# Mutating a nanobody against an Acidaminococcus DUF2922 protein

The target, a DUF2922 domain-containing protein from Acidaminococcus: MYNKNHNLDIMFKDGYKNSRTVRIPCPKETLTAEAVTAAAQEIINLGTLLTDKNYPLVSMTSAKVKLVTDILDK

The starting nanobody: QVQLQESGGGLVQAGDSLRLSCTTSGSTSSIFLVGWFRQAPGEEREFGASINSNGVTNYADSVKGRFTISRDNAKNTVYLQMNSLKAEDTAVYYCAAVVRRGGSIFDVDTYWGQGTQVTVSS

The two are predicted to dock like this:
């Protein structure tokens, strides 16, 4: 089951004062800190996502699930 | 708790090749990534190349195709092979190691070497 009205925002750092937030829409309802940490480790280990200074990501600083509501949708 | 020592810098002519070495010591099993950065006089330190513990490499656009990063885990050494050197490559070259405290992706420290001068004359 997935949370269709939510986004998972994971903030990463590159080890040299820059950060990048990766947004994952519709996270699983059963999402755990362990699952998010494992996904973040995989993203860091793959090394394909960079900060805007082209530095590789090396750490995760936060992971937050945010409700997304269209205030024009009744 | 990680020490880094660069070597291999020097004065060379444009078009020459040079290989830099970065030897790590101390708690080296916790190293996630080793990178090479460079700093020309009056400029900010800029990223050049990196290699992570899975062997994934990244290069700045300014050095792609000319520089190659590699490592020898048996020697705890990371190499930067620099080919087709240009006057613009003149800088102090630093290696840096990103270390995970307790294996955590939340807690990293970055350790720097002292730097090695590379000077490319035309």
């Amino acid at each position: 089951m997935y949370n269709k009205n939510h986004n998972l925002d994971i903030m990463f750092k590159d080890g040299y004062k820059n950060s990048r937030t990766v947004r994952i829409p519709c996270p699983k309802e059963t999402l755990t800190a362990e699952a998010v940490t494992a996904a973040a480790q995989e993203i860091i280990n793959l090394g394909t996502l960079l900060t805007d200074k082209n530095y590789p990501l090396v750490s995760m600083t936060s992971a937050k699930v945010k409700l997304v509501t269209d205030i024009l949708d009744k | 708790q990680v020490q880094l020592q660069e070597s291999g810098g020097g004065l060379v002519q444009a078009g020459d090749s040079l290989r830099l070495s970065c030897t790590t010591s101390g708690s080296t099993s916790s190293i996630f990534l080793v990178g090479w950065f460079r700093q020309a006089p009056g400029e900010e330190r800029e990223f050049g190349a990196s290699i992570n513990s899975n062997g994934v490499t990244n290069y700045a656009d300014s050095v792609k195709g000319r520089f190659t990063i590699s490592r020898d885990n048996a020697k705890n050494t990371v190499y930067l092979q620099m080919n087709s050197l240009k006057a613009e490559d003149t800088a102090v070259y630093y290696c840096a190691a990103v270390v995970r405290r307790g294996g955590s992706i939340f807690d990293v420290d970055t350790y720097w070497g002292q730097g090695t001068q590379v000077t490319v004359s035309s």

The site spans a helical stretch of the target (T37 to L46), a strand (V58 to M60) and loops bearing Y16, Y55 and P56. The nanobody's CDR3 meets the helix and strand, CDR1 and CDR2 gather around target N45, and framework aromatics cover the tyrosines. Numbering is sequential along each chain and follows no antibody scheme. All structures and outcomes here come from computation, not experiment.

1. The first variant is G103S+V108L, in CDR3. G103 has no stable target contact, while V108 rests on target S59. Predicted binding is reduced, and the starting design remains the current lead. The variant cannot be placed reliably, so contacts offer no explanation.

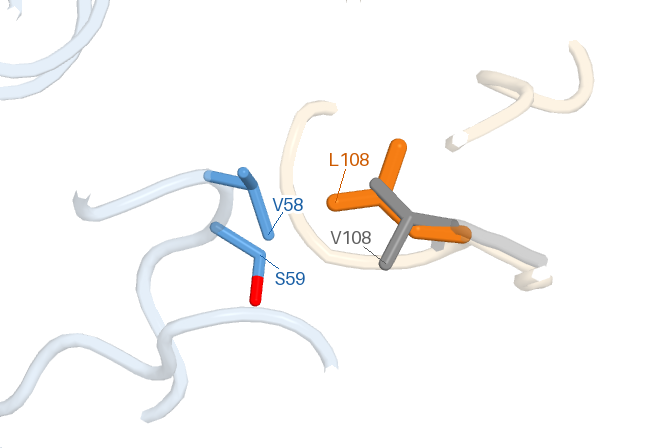
V108L beside target V58 and S59, with the old side chain gray, the new one orange and target residues blue. Only one of the repeated predictions is pictured each time, with dashes for its possible hydrogen bonds; only those that persist from model to model count as bonds in the text.

2. L33Q changes a CDR1 leucine lying against target P56. Predicted binding is essentially unchanged, and leucine stays. Glutamine reaches the same proline, suggesting that this contact does not need a purely hydrophobic side chain.

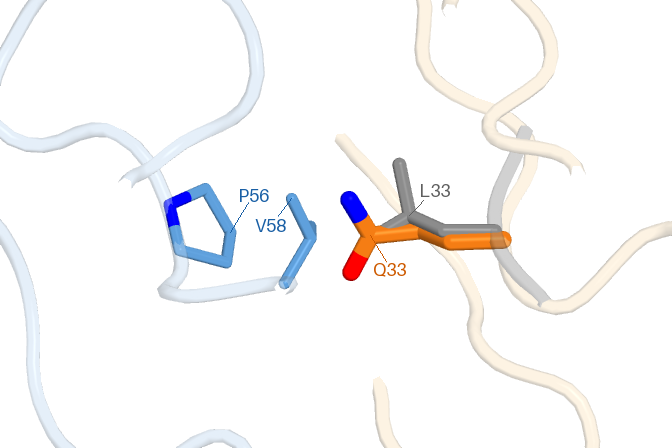
L33Q beside target P56 and V58.

3. G35S+V108H alters a CDR1 glycine with no lasting target contact and the valine on target S59. Predicted affinity rises, making this the current lead. H108 touches target K13, V58 and S59 and hydrogen-bonds to S59, while binder F37 gains target Y16. S35 still has no steady partner but could act indirectly, so neither mutation can take sole credit.

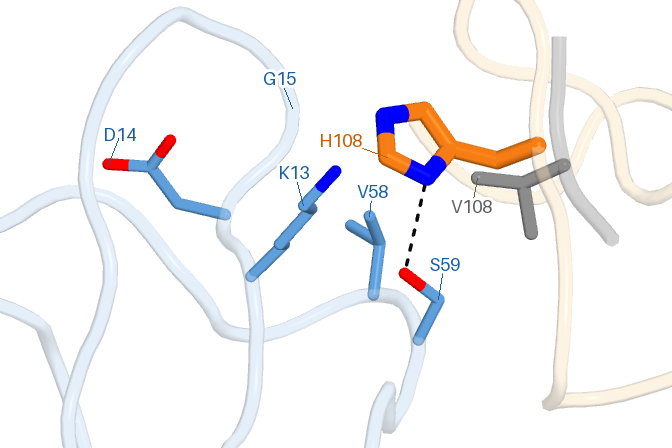
V108H among target K13, D14, G15, V58 and S59.

4. N52T+H108A replaces that histidine along with CDR2's N52, which grazes target I44, N45 and G47. Predicted affinity falls sharply, and both mutations are dropped. No dependable model of the complex emerges to show which does the damage.

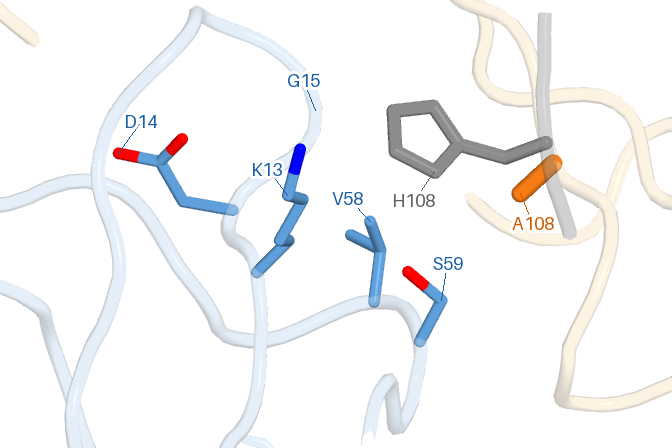
H108A among target K13, D14, G15, V58 and S59.

5. D107L removes a CDR3 charge that only brushes target S59. It is predicted to be neutral and is not kept. Leucine finds no stable contact, so this side chain probably contributes little to the interface. Elsewhere, binder R100 gains a hydrogen bond to target Q41, and binder H108 leaves target K13.

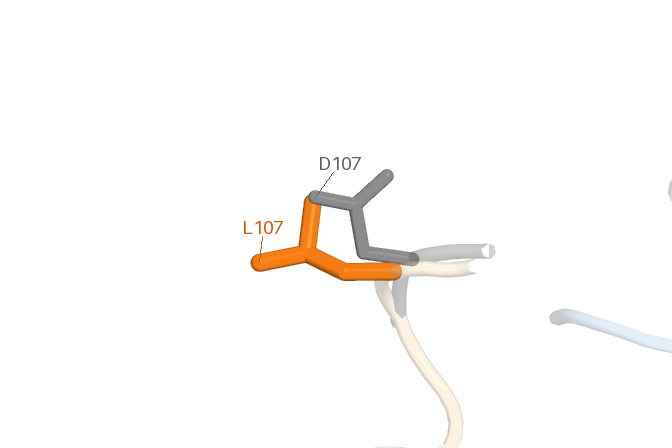
D107L, with no target residue close enough to draw.

6. In N58L+T110Y, the CDR2 asparagine being replaced lies against target L50 and P56, and the CDR3 threonine hydrogen-bonds to the backbone of target G15. The variant is inferior by the score and is discarded. L58 preserves the asparagine's contacts, but Y110 merely skims target G15 and Y16, and binder F37 loses target Y16. Tyrosine may be too long to make threonine's bond, though its effect is not isolated.

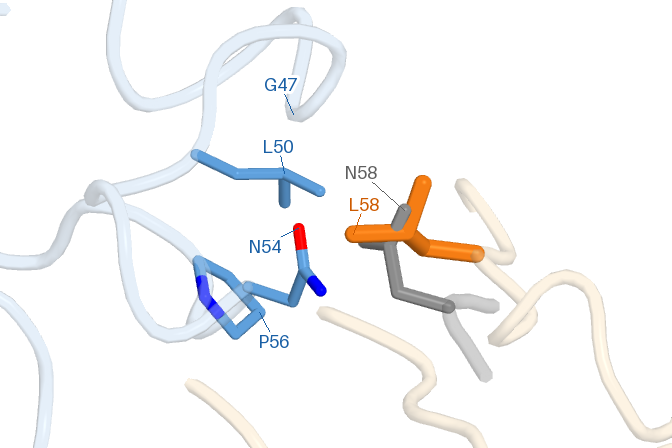
Binder N58L near target G47, L50, N54 and P56.

7. H108P exchanges the histidine that contacts target K13, V58 and S59. Predicted binding is about the same, so H108 stays. Proline touches only target S59, without a hydrogen bond. Binder T110 loses its bond to target G15, and binder F106 replaces I105 against target T37. Histidine's extra contacts therefore seem dispensable in this setting.

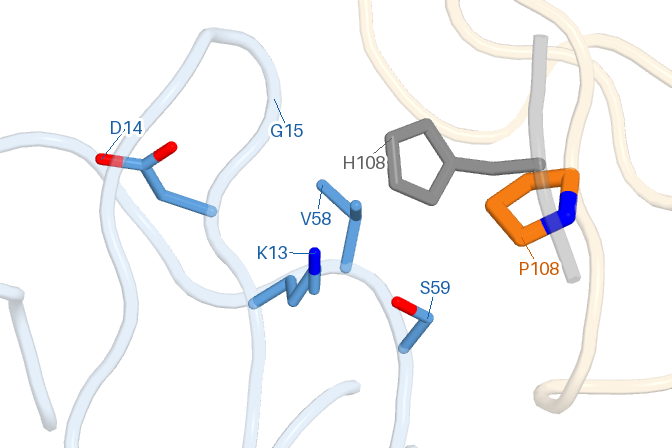
H108P among target K13, D14, G15, V58 and S59.

8. N54R+V56P changes CDR2, where N54 hydrogen-bonds to the backbone of target N45 and V56 sits against target G47. The pair is level with the current lead by the score and is not adopted. R54 leans on target N45 without the bond, and the new proline meets target L46. One modest set of contacts apparently substitutes for another.

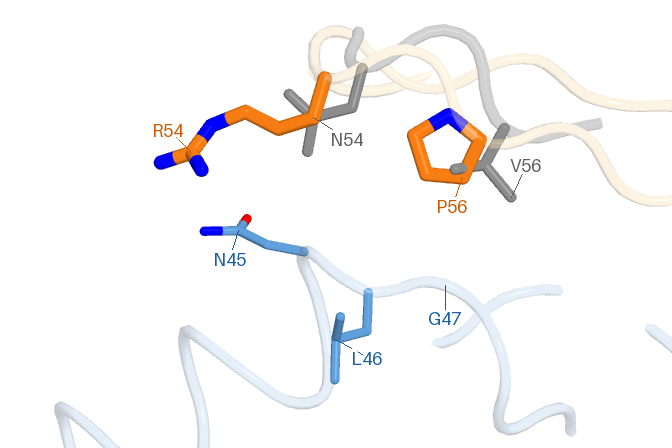
N54R+V56P beside target N45, L46 and G47.

9. I105R puts a charge in place of a CDR3 isoleucine nestled among target T37, A40, Q41, I44 and M60, its backbone hydrogen-bonded to that of M60. Predicted affinity hardly moves, and I105 is retained. Arginine leaves this patch and bonds to the backbone of target T61. Binder F106 moves onto target T37, A40 and Q41, which may compensate by keeping the patch covered.

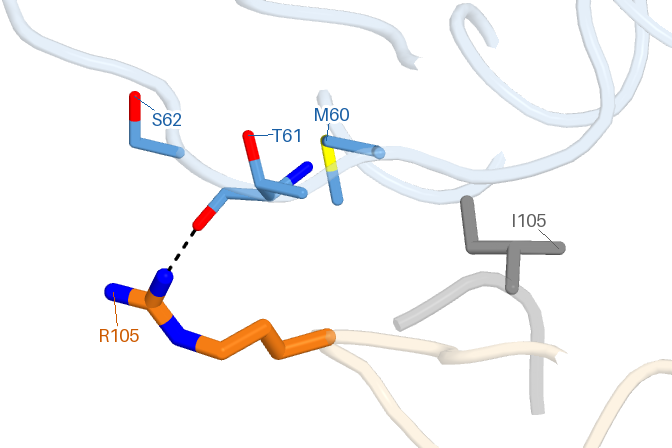
I105R near target M60, T61 and S62, with the old binder laid onto the new pose.

10. R100W replaces a CDR3 arginine that hydrogen-bonds to target N45. The mutation is predicted to improve binding and joins the current lead. W100 bonds to the backbone of target V58, binder S35 bonds to target Y55, and binder F106 reaches target T37. A rigid indole that can donate a hydrogen bond plausibly suits this partly nonpolar surface better than a flexible, charged chain.

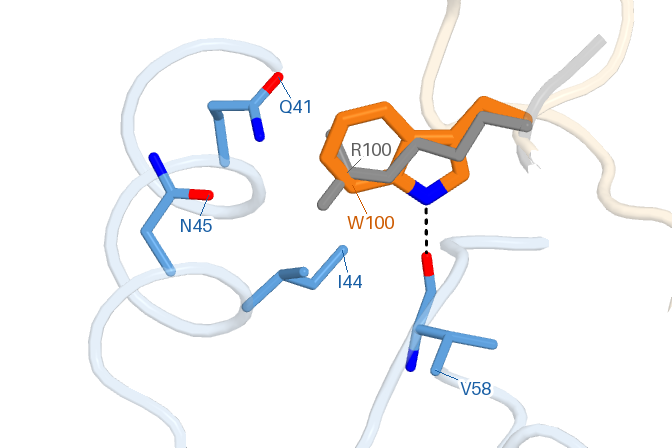
R100W among target Q41, I44, N45 and V58.

11. L33Y+I105T alters the leucine now against target Y55 and P56 and the isoleucine between the target's helix and M60. Predicted binding is greatly reduced, and the pair is rejected. The variant has no trustworthy placement. Crowding by tyrosine or lost hydrophobic surface at binder position 105 could contribute, but the two cannot be separated.

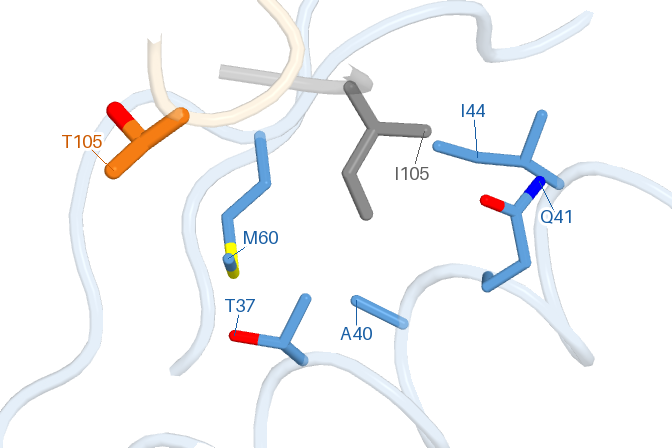
I105T near target T37, A40, Q41, I44 and M60, with the variant laid onto the earlier design's pose.

12. L33E swaps the same leucine, on target Y55 and P56, for an acidic residue. This variant is superior by the score and becomes the current lead. E33 only grazes target Y16, P56 and V58, but its surroundings shift. Binder S35 switches its hydrogen bond from target Y55 to Y16, and binder A96 and H108 gain target Y16 and G15, respectively. Binder F47 loses target P56, and binder I105 loses target T37. Since glutamine was neutral in an earlier background, the charge may matter, although no salt bridge appears.

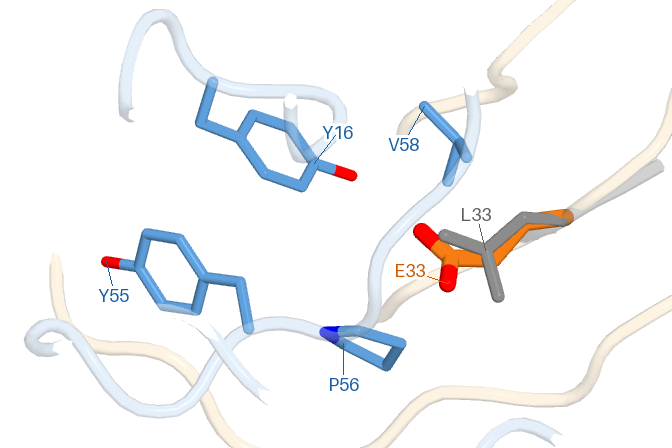
L33E among target Y16, Y55, P56 and V58.

13. E33A trims that lightly touching glutamate to a methyl group. Predicted affinity falls, so E33 stays. Alanine has no steady contact, binder S35 and A96 release target Y16, and binder H108 trades target G15 for K13. Binder F47 and I105 regain their earlier partners. This reversal suggests that glutamate influences how its neighbours sit.

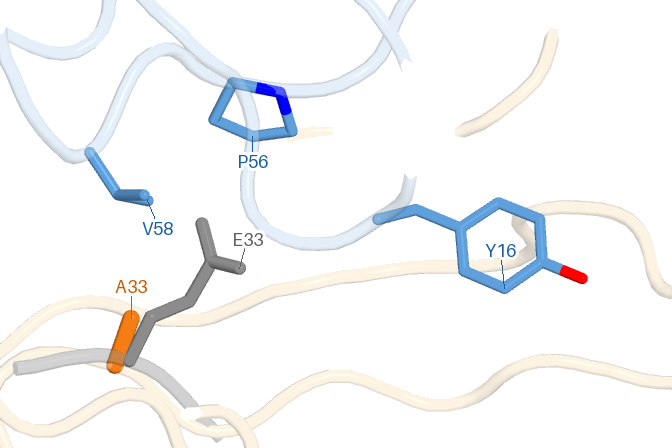
E33A beside target Y16, P56 and V58.

14. E33T puts a short polar residue where glutamate skims target Y16, P56 and V58. It is predicted to be deleterious and is set aside. Threonine brushes target Y16 and V58, and binder V98 gains target Y16. Binder H108 meets target K13 but loses a hydrogen bond to the backbone of target D14. Polarity alone seems unable to replace glutamate's combination of length and charge.

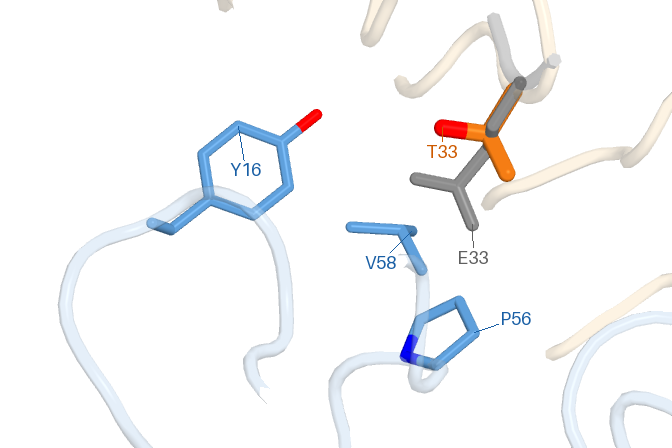
E33T beside target Y16, P56 and V58.

15. F32Y adds a hydroxyl to the CDR1 ring resting on target I44 and V58. The mutation is predicted to impair binding, and F32 remains. Tyrosine keeps those contacts and adds a hydrogen bond to the backbone of target I44, while binder H108 gains target K13. The contacts do not explain the loss, though stripping water from the hydroxyl may cost more than the bond repays.

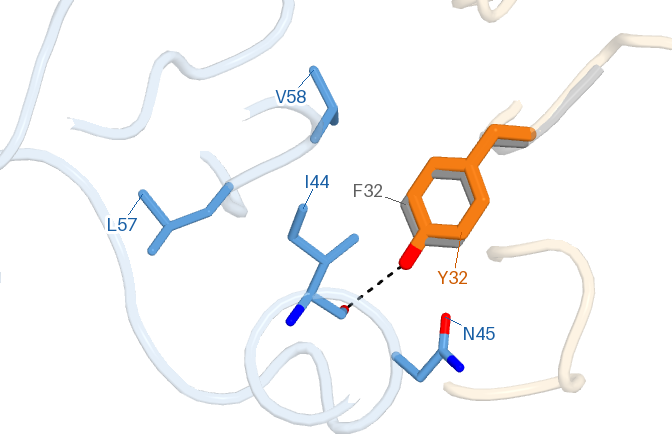
F32Y among target I44, N45, L57 and V58.

16. S35L replaces the serine hydrogen-bonded to target Y16. Predicted affinity falls steeply, and serine is kept. Leucine makes only glancing contact with target P56, and binder A96 and T110 both lose target Y16. Binder E33 and F47 settle against target P56, and binder I105 regains target T37. A larger side chain with no hydroxyl probably disrupts the fit around target Y16.

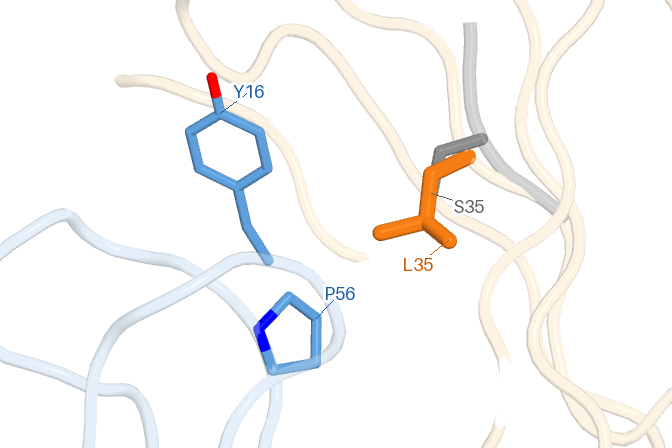
S35L beside target Y16 and P56.

The best design, from variant 12, carries L33E+G35S+R100W+V108H: QVQLQESGGGLVQAGDSLRLSCTTSGSTSSIFEVSWFRQAPGEEREFGASINSNGVTNYADSVKGRFTISRDNAKNTVYLQMNSLKAEDTAVYYCAAVVWRGGSIFDHDTYWGQGTQVTVSS

Its predicted binding is greatly improved over the start, although the modelled interface is only moderately certain.

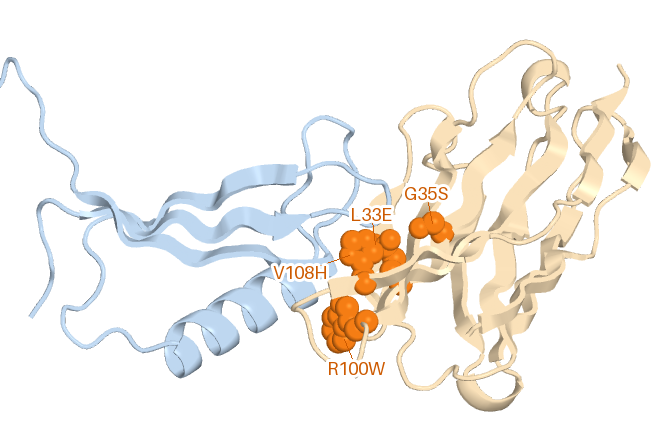
The final complex, with the target pale blue, the binder pale orange and side chains that differ from the start as orange spheres.

The predictions favor a binder that surrounds target Y16, using F37, A96, T110, W112 and a small hydrogen-bonding serine at position 35. Nearby, they prefer glutamate at binder position 33 to leucine, alanine or threonine. Around target V58 they favor binder F32 and V98 for nonpolar contact and W100 for a backbone hydrogen bond. Binder I105 and F106 cover the patch between the target's helix and M60, though arginine is tolerated at 105, and CDR2 asparagines bond to target N45. Binder position 108 accepts histidine or proline, and 107 aspartate or leucine.

The clearest things to avoid in the binder are a bulky nonpolar residue at 35, a short one at 33 and an added hydroxyl at 32. The predictions also disfavor G103S+V108L, N58L+T110Y and especially N52T+H108A and L33Y+I105T, but these mutations are judged only as pairs.